Editing an antibody Fv against a ferredoxin-type protein

The target is a 4Fe-4S ferredoxin-type domain-containing protein: MAKVVIDELRCKGCALCTAACPHGLLQLRRTISRQGFFPVELSSDKQDRCTSCALCAQMCPDLAISVFRKKKSE

The starting Fv has a heavy chain (HC) and a light chain (LC), each numbered sequentially: VH: EVQLVQSGAEVKKPGSSVKVSCKASGGSFYYKWISWVRQAPGQGLEWMGAIFPVIGMTNYAQKFQGRVTITADESTSTAYMELSSLRSEDTAVYYCARAGEKPLELLYWGQGTLVTVSS VL: NFMLTQPHSVSESPGKTVTISCTRSSGSLSYKFLQWYQQRPGSAPTTVIYEGSKRPSGVPDRFSGSIDSSSNSASLTISGLKTEDEADYYCQSSESNSINLVFGGGTKLTVL

Here is the predicted structure of the unmutated complex.
């Protein structure tokens, strides 16, 4: 299950979120979306390194990023 | 208004390199894609590659992969295109172009830089 | 990997209407990925149509663009032709699975 989900229909590829990630996990995709932008991606092999801090989502001016995390056991 | 001003014409020998500059003013440079397009005499337009200055991401046309290097300097709002191992077939006018909102829409064009490659 | 094919030249009289075609060899044209450029002799290109039909500020409304999906062809239409419209015209598109911009071969418009 992905911790970070990017809506490529909203993402305009501004790359602000790439600087916001403290782990450097986000990059622009090299293929354009149907909307004509290079959307941001977090590849499936990097999802486990995400700490679900949501700094990327907070930075996104287009509201394209949703961040999820596992519910912790007490 | 957006303006792109390029460096002056150059005459180069085969086997050398050329570096053309493109200074942007009147609008955002850092958050816009900058493309380089060339036009040989009497020929059409040919895309060479582009840069997204904010992250330094470059995309190059396959034909130029290995010979072209596109860079940007945020502090001066200037993009550069360097073409190496020049041949006479590289004689052309070289244009920079800034994208609009979408990276592959060339909305604003520089005046062009003639590069002549001759012995 | 596609080509954009344009007629080599077209001509028409002042005041008349001309249409310049641009046909994509494979894959579909989309308004989101189609531009038209005008290049007057000795000058840099300028953008006259972007996103298939939109005009940048300063481009007169006698310039218009359309796409016919059945023929996979775009059209630049210039009505009320003026002598200043004499130029080369290039279509340009891109492919969503590629990083390349593809230009058409260009069309020389002569206004007689």
């Amino acid at each position: 299950m992905a911790k970070v989900v990017i809506d490529e229909l909203r993402c305009k590829g501004c790359a602000l979120c790439t600087a916001a990630c403290p782990h450097g996990l986000l990059q622009l995709r090299r293929t354009i979306s149907r909307q004509g932008f290079f959307p941001v991606e977090l590849s499936s092999d990097k999802q486990d390194r995400c700490t679900s801090c949501a700094l990327c989502a907070q930075m996104c001016p287009d509201l394209a990023i949703s961040v999820f995390r596992k519910k912790k056991s007490e | 208004e957006v303006q792109l001003v390029q460096s002056g014409a150059e005459v180069k020998k085969p086997g050398s390199s050329v570096k053309v500059s493109c200074k942007a003013s009147g609008g955002s440079f850092y958050y816009k894609w900058i493309s380089w397009v060339r036009q040989a005499p009497g020929q059409g337009l040919e895309w060479m590659g582009a840069i997204f200055p904010v992250i330094g991401m470059t995309n190059y046309a396959q034909k130029f992969q290995g010979r072209v290097t596109i860079t940007a300097d945020e502090s001066t709002s200037t993009a550069y295109m360097e073409l190496s191992s020049l041949r006479s077939e590289d004689t052309a006018v070289y244009y920079c172009a800034r994208a609009g909102e979408k990276p592959l829409e060339l909305l604003y064009w520089g005046q062009g830089t003639l590069v002549t490659v001759s012995s | 990997n596609f080509m954009l094919t344009q007629p080599h030249s077209v001509s028409e009289s002042p005041g008349k209407t001309v249409t310049i075609s641009c046909t994509r060899s494979s894959g579909s044209l989309s308004y989101k990925f189609l531009q038209w450029y005008q290049q007057r002799p000795g000058s840099a290109p300028t953008t006259v149509i972007y996103e298939g039909s939109k005009r940048p500020s300063g481009v007169p409304d006698r310039f218009s663009g359309s796409i016919d999906s059945s023929s996979n062809s775009a059209s630049l239409t210039i009505s009320g032709l003026k002598t200043e419209d004499e130029a080369d015209y290039y279509c340009q598109s891109s492919e969503s699975n590629s990083i390349n911009l593809v230009f058409g071969g260009g069309t020389k418009l002569t206004v007689l």

All structures and outcomes here come from computation, not from experiment.

1. What does HC F52L + HC E101M do to the starting design? The mutant ranks lower, so the start remains the template. In CDR-H2, HC F52 lies against target C14 and L28, whereas leucine only grazes L28. In CDR-H3, methionine gives up the salt bridge from HC E101 to target K12. Either loss could be responsible.

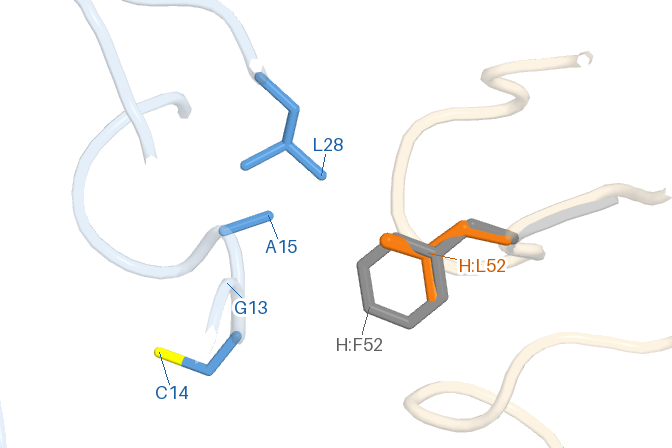
HC F52L near target C14 and L28, with the old side chain gray, the new one orange and target residues blue. Each close-up shows one of several predicted models, with close polar atoms joined by dashes; the text follows the consensus of the predictions, so the two can differ.

2. How does HC Y31R fare in CDR-H1? Predicted affinity is higher, and this mutant becomes the template. Arginine keeps the tyrosine's contact with target L16 and adds a hydrogen bond to the backbone of target C14. Its long stem and hydrogen-donating tip probably let it serve both neighbours.

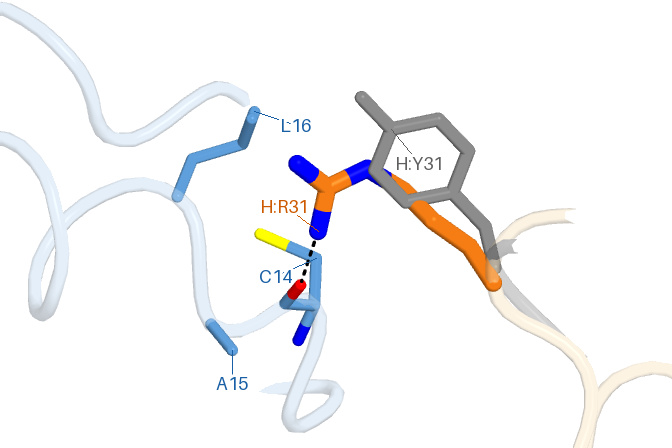
HC Y31R beside target C14, A15 and L16.

3. Does HC E101D, which keeps the negative charge, make a difference? It is expected to hurt and is dropped. Glutamate pairs with target K12 and rests against target F37, while aspartate loses the salt bridge and hardly meets the ring. One carbon shorter, it seems to lack the reach.

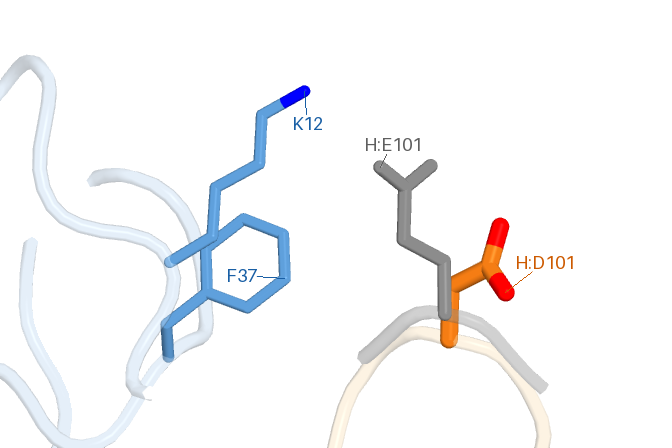
HC E101D with target K12 and F37.

4. What follows from HC R31Y + HC K102G + LC K32L? This is a far poorer predicted binder, and the template stays. The mutant cannot be placed reliably on the target, so its contacts are unknown. In the template, HC R31 hydrogen-bonds to the target C14 backbone, and both lysines hydrogen-bond to target Q35. Neither glycine nor leucine has a side chain that could do the lysines' job.

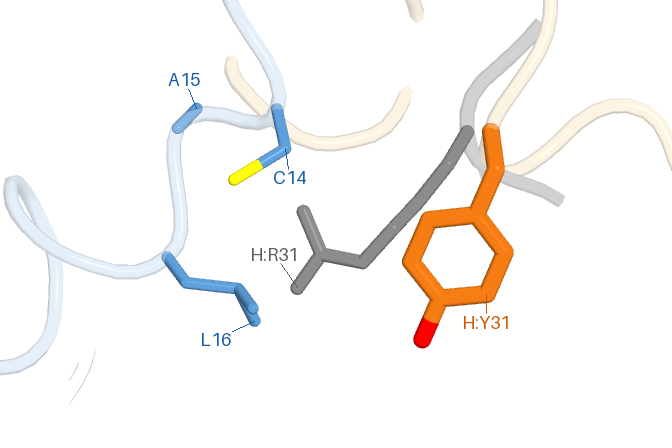
HC R31Y near target C14, A15 and L16, with the mutant laid onto the template's pose.

5. Where does HC R31V + HC P103W + LC S98H rank? It ranks far lower and is discarded, with no dependable model of its complex. The template's HC P103 nestles against target F37 and F38, and LC S98 shares a backbone hydrogen bond with target I32. Tryptophan may crowd the target's rings, and valine cannot replace the hydrogen bond of HC R31, but the effects cannot be separated.

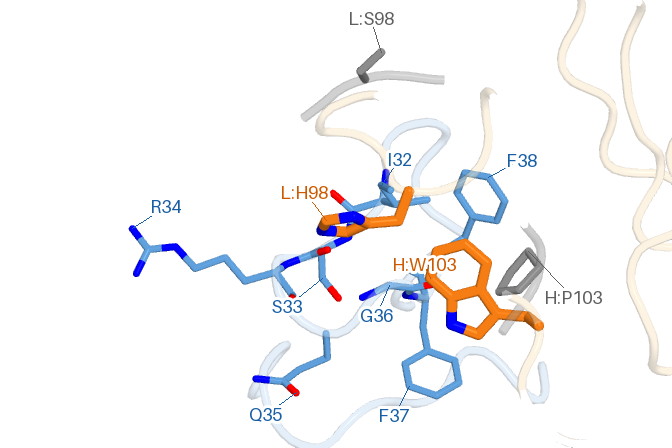
LC S98H and HC P103W along target I32 to F38, with the mutant laid onto the template's pose.

6. What about HC K102G + LC K32L, with HC R31 left in place? Predicted affinity is far lower, the binding position is uncertain, and the template stands. This pair is therefore enough for a large drop like that of mutant 4. HC K102 bonds to the target Q35 backbone and runs along target G36 and F37, while LC K32 also bonds to target Q35. One or both lysines probably anchor this loop.

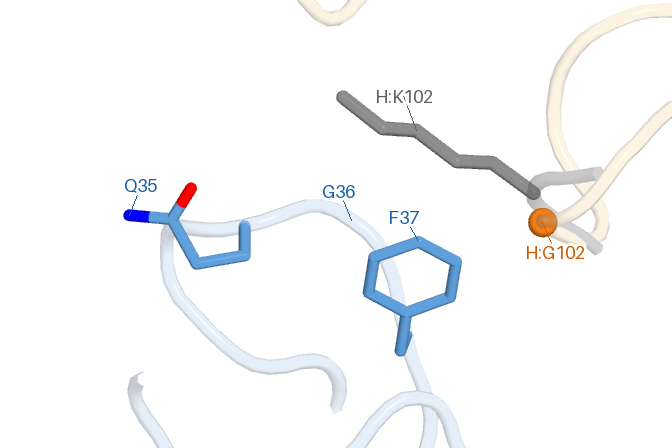
HC K102G beside target Q35, G36 and F37.

7. Does HC W33Y + LC S96T + LC N97Q shift the ranking? It stays about level, and the edits are not kept. Tyrosine meets target F38 as tryptophan does. In CDR-L3, LC 96 moves from target R34 to I32, and the loop's backbone hydrogen bonds to I32 disappear. New contacts from HC M57 and LC I99 to target F38 may compensate.

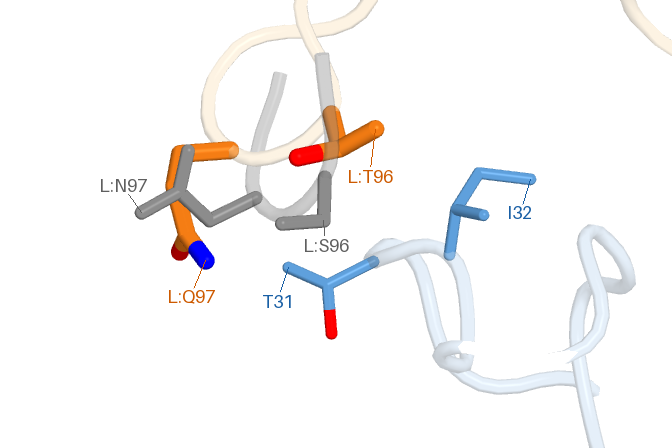
LC S96T and LC N97Q near target T31 and I32, with the template laid onto the mutant's pose.

8. How does HC F52L + LC S96E compare with the template? It is a poorer predicted binder and is set aside. Leucine merely brushes target G13 and L28, and HC R31 loses contact with target L16. The glutamate keeps the serine's contact with target R34 and adds target S33, though without a salt bridge. Suspicion falls on the missing ring, as in mutant 1, but neither mutant isolates it.

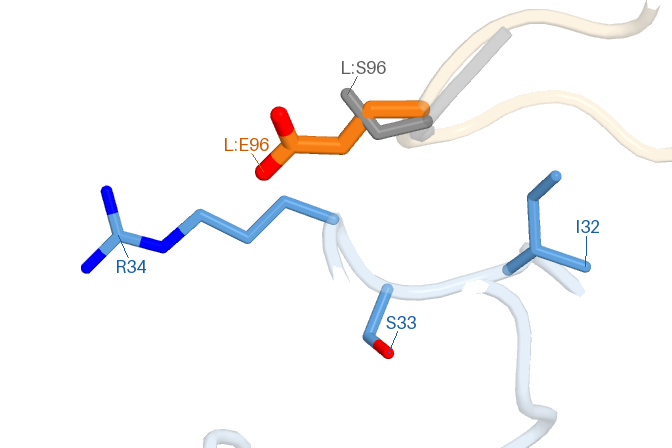
LC S96E with target I32, S33 and R34.

9. What happens with HC N59L + LC F33I? The pair is expected to help, and both edits join the template. HC L59 trades a hydrogen bond to target R30 for nonpolar contact with R30 and F38, and HC L104 now reaches target F38 too. The smaller LC I33 keeps target G36 but releases I32 and R34, while LC K32 loses its hydrogen bond to target Q35. Fuller burial of target F38 may outweigh these losses, although neither edit can be credited alone.

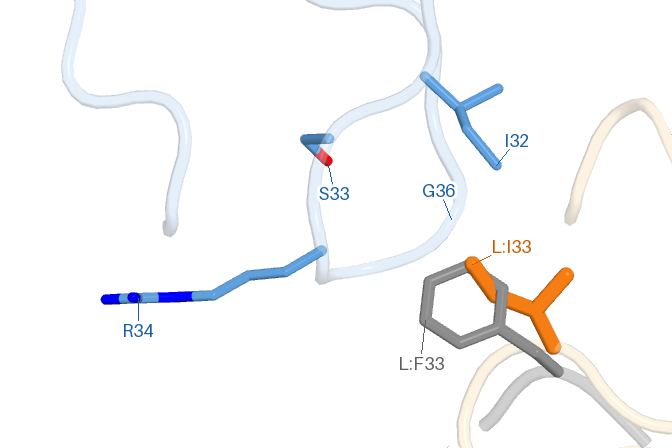
LC F33I among target I32, R34 and G36.

10. Which way does HC I55H + HC M57I + LC S96Y move predicted affinity? It moves lower, leaving the template unchanged. Histidine gains a hydrogen bond to target T18 but leaves L28, and isoleucine lacks the methionine's contact with target R30. The tyrosine adds target S33, and LC K32 regains its bond to target Q35. The lost CDR-H2 packing plausibly matters more than these gains.

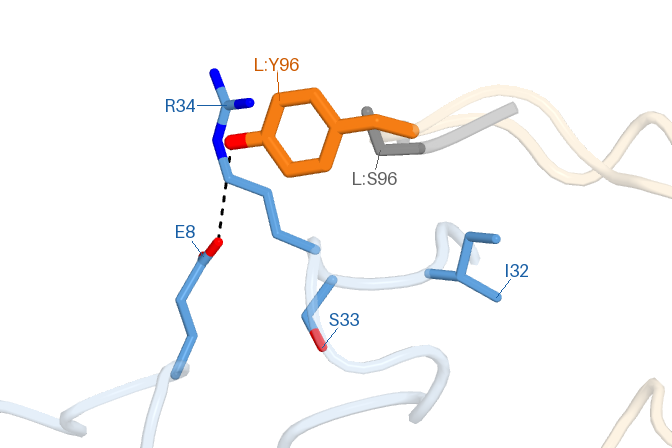
LC S96Y with target E8, I32, S33 and R34.

11. What is the effect of LC S94A + LC E95D? The mutant ranks about the same and is not adopted. Both new residues sit at the fringe of the interface, just skimming target I32. LC N97 and LC S98 lose their backbone hydrogen bonds to that residue, which suggests that those bonds are dispensable.

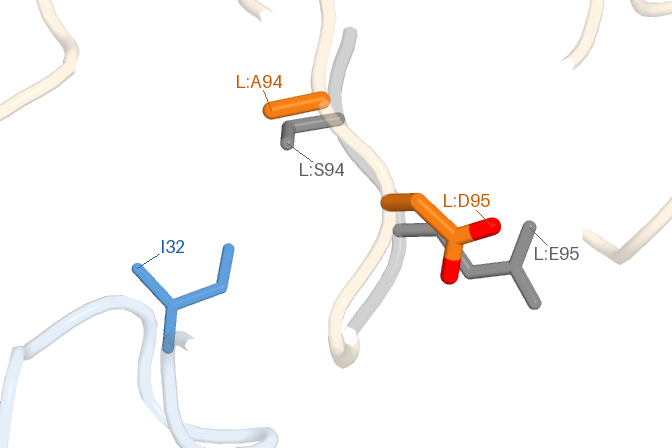
LC E95D and LC S94A near target I32.

12. And how does LC S94A + LC E95D + LC N100P do? It is a better predicted binder, so all three edits enter the template. Comparison with mutant 11 points to the proline, at least in this combination. The contacts do not explain the gain: neither residue at LC 100 steadily touches the target, the same backbone bonds vanish, and HC K102 leaves target G36. Proline restricts the backbone and might favor a useful shape of CDR-L3.

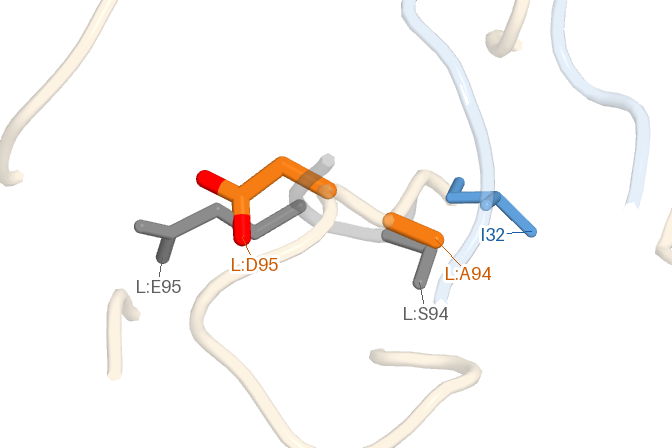
The LC E95D and LC S94A edits of this mutant, beside target I32.

13. What comes of HC R31M + HC F52I? These edits are expected to hurt, and neither is retained. Methionine touches target C14 but lacks the arginine's backbone hydrogen bond and its contact with target L16. Isoleucine makes no lasting contact where phenylalanine meets target L28. Hydrophobic character alone appears insufficient for this patch.

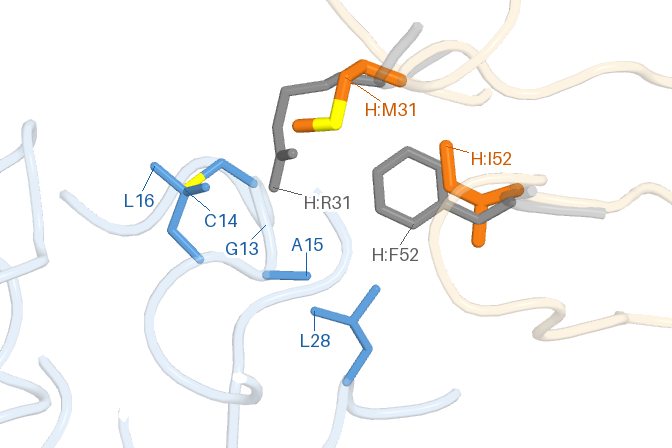
HC R31M and HC F52I around target C14, L16 and L28.

14. How does HC F52Y + HC E101Q + HC K102M turn out? It ranks lower, and the template holds. Tyrosine keeps target L28 and adds a hydrogen bond to the target C14 backbone. However, glutamine forfeits the salt bridge to target K12, and methionine lies along target G36 and F37 without bonding to Q35. The polar losses in CDR-H3 may dominate, leaving the tyrosine's own value unknown.

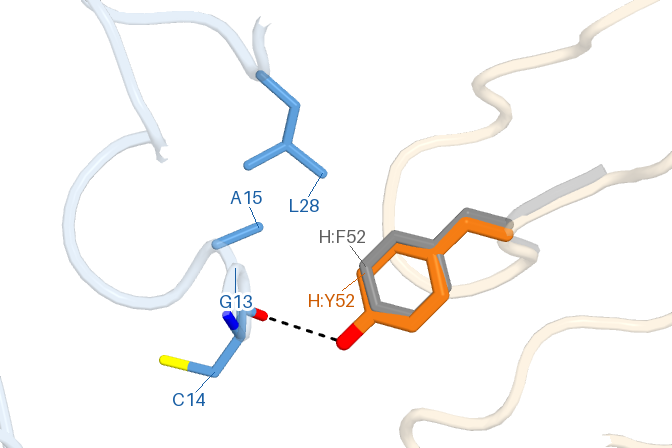
HC F52Y next to target C14 and L28.

15. What does HC I55Y + HC L59V + HC P103S bring? Predicted affinity is far lower, so the edits are left behind. No trustworthy complex emerges to show why. In the template, HC I55 covers target A15 and L28, HC L59 covers target R30 and F38, and HC P103 meets target F37 and F38. Changing size or polarity at all three may spoil a close nonpolar fit.

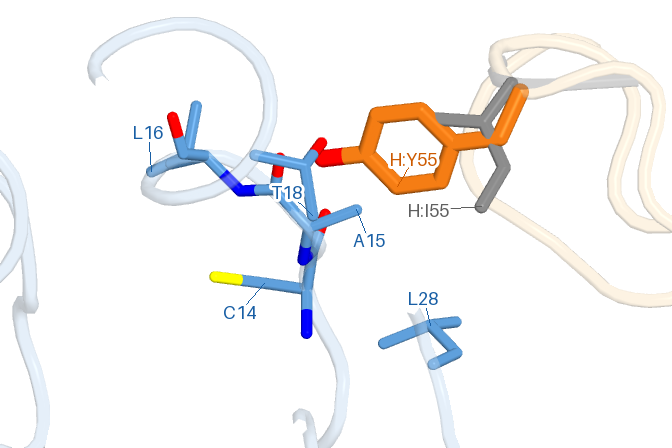
HC I55Y near target A15, T18 and L28, with the mutant laid onto the template's pose.

16. Where does HC F52L + HC P103T land? It ranks far below the template and is rejected. Threonine keeps target F38 and gains a backbone hydrogen bond with target G36, but loses F37. Leucine makes only glancing contacts, and HC L59 slips off target R30. The drop exceeds those of the other HC F52L mutants, hinting that the proline matters, though their templates and accompanying edits differ.

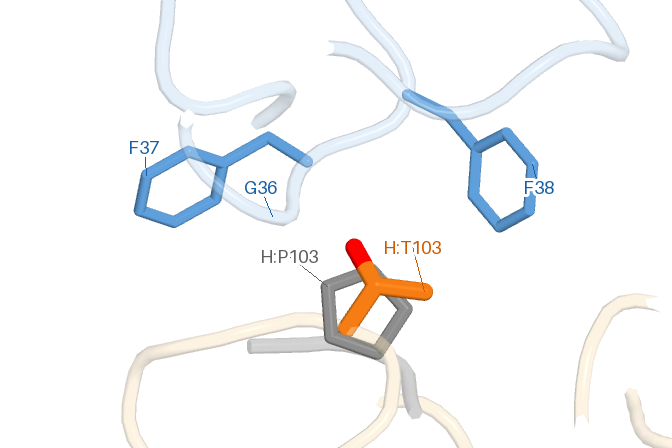
HC P103T with target G36, F37 and F38.

17. What if HC E101F replaces the charge with a ring? Predicted affinity is about unchanged, and the template keeps its glutamate. The salt bridge goes, but phenylalanine lies against both target K12 and F37, and HC K102 regains target G36. Aspartate, methionine and glutamine all miss target K12 and scarcely reach F37, so engaging both residues may matter more than charge itself.

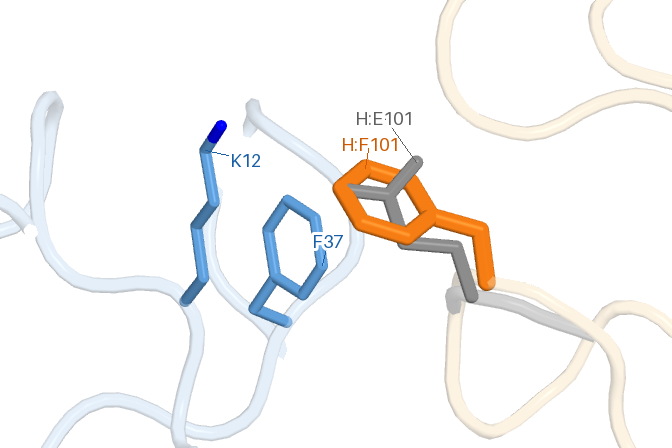
HC E101F beside target K12 and F37.

The best design is mutant 12, which carries HC Y31R + HC N59L + LC F33I + LC S94A + LC E95D + LC N100P. It ranks far higher than the start, and its interface is predicted with confidence.

Its sequence is: VH: EVQLVQSGAEVKKPGSSVKVSCKASGGSFYRKWISWVRQAPGQGLEWMGAIFPVIGMTLYAQKFQGRVTITADESTSTAYMELSSLRSEDTAVYYCARAGEKPLELLYWGQGTLVTVSS VL: NFMLTQPHSVSESPGKTVTISCTRSSGSLSYKILQWYQQRPGSAPTTVIYEGSKRPSGVPDRFSGSIDSSSNSASLTISGLKTEDEADYYCQSADSNSIPLVFGGGTKLTVL

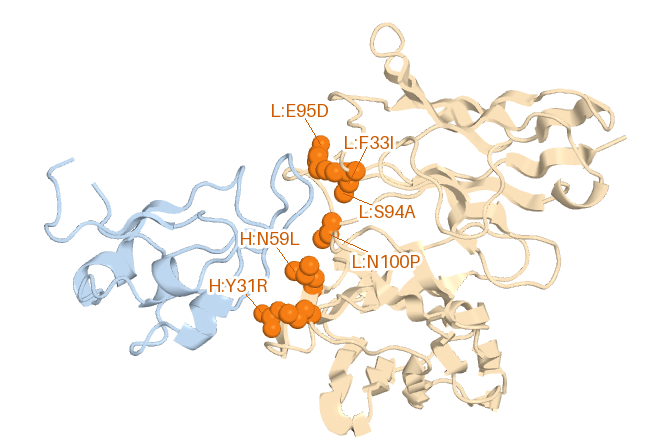
The final complex, with the target pale blue, the binder pale orange and side chains that differ from the start as orange spheres.

Around target C14, A15, L16 and L28, the predictions favor arginine at HC 31 to reach the backbone, phenylalanine at HC 52, and the nonpolar side chains of HC I55 and HC M57. At target F38 they favor an aromatic residue at HC 33 and leucine at HC 59, the latter tested together with LC I33.

In CDR-H3, they favor a residue at HC 101 that spans target K12 and F37, a lysine at HC 102 that bonds to the target Q35 backbone, and a compact proline at HC 103 against target F37 and F38. Proline at LC 100, alongside LC A94 and LC D95, is expected to help without steady target contact. The predictions argue against shortening HC E101 or removing HC K102 and LC K32 together. On the evidence of combined edits, they also disfavor aliphatic residues at HC 52 and replacing HC P103.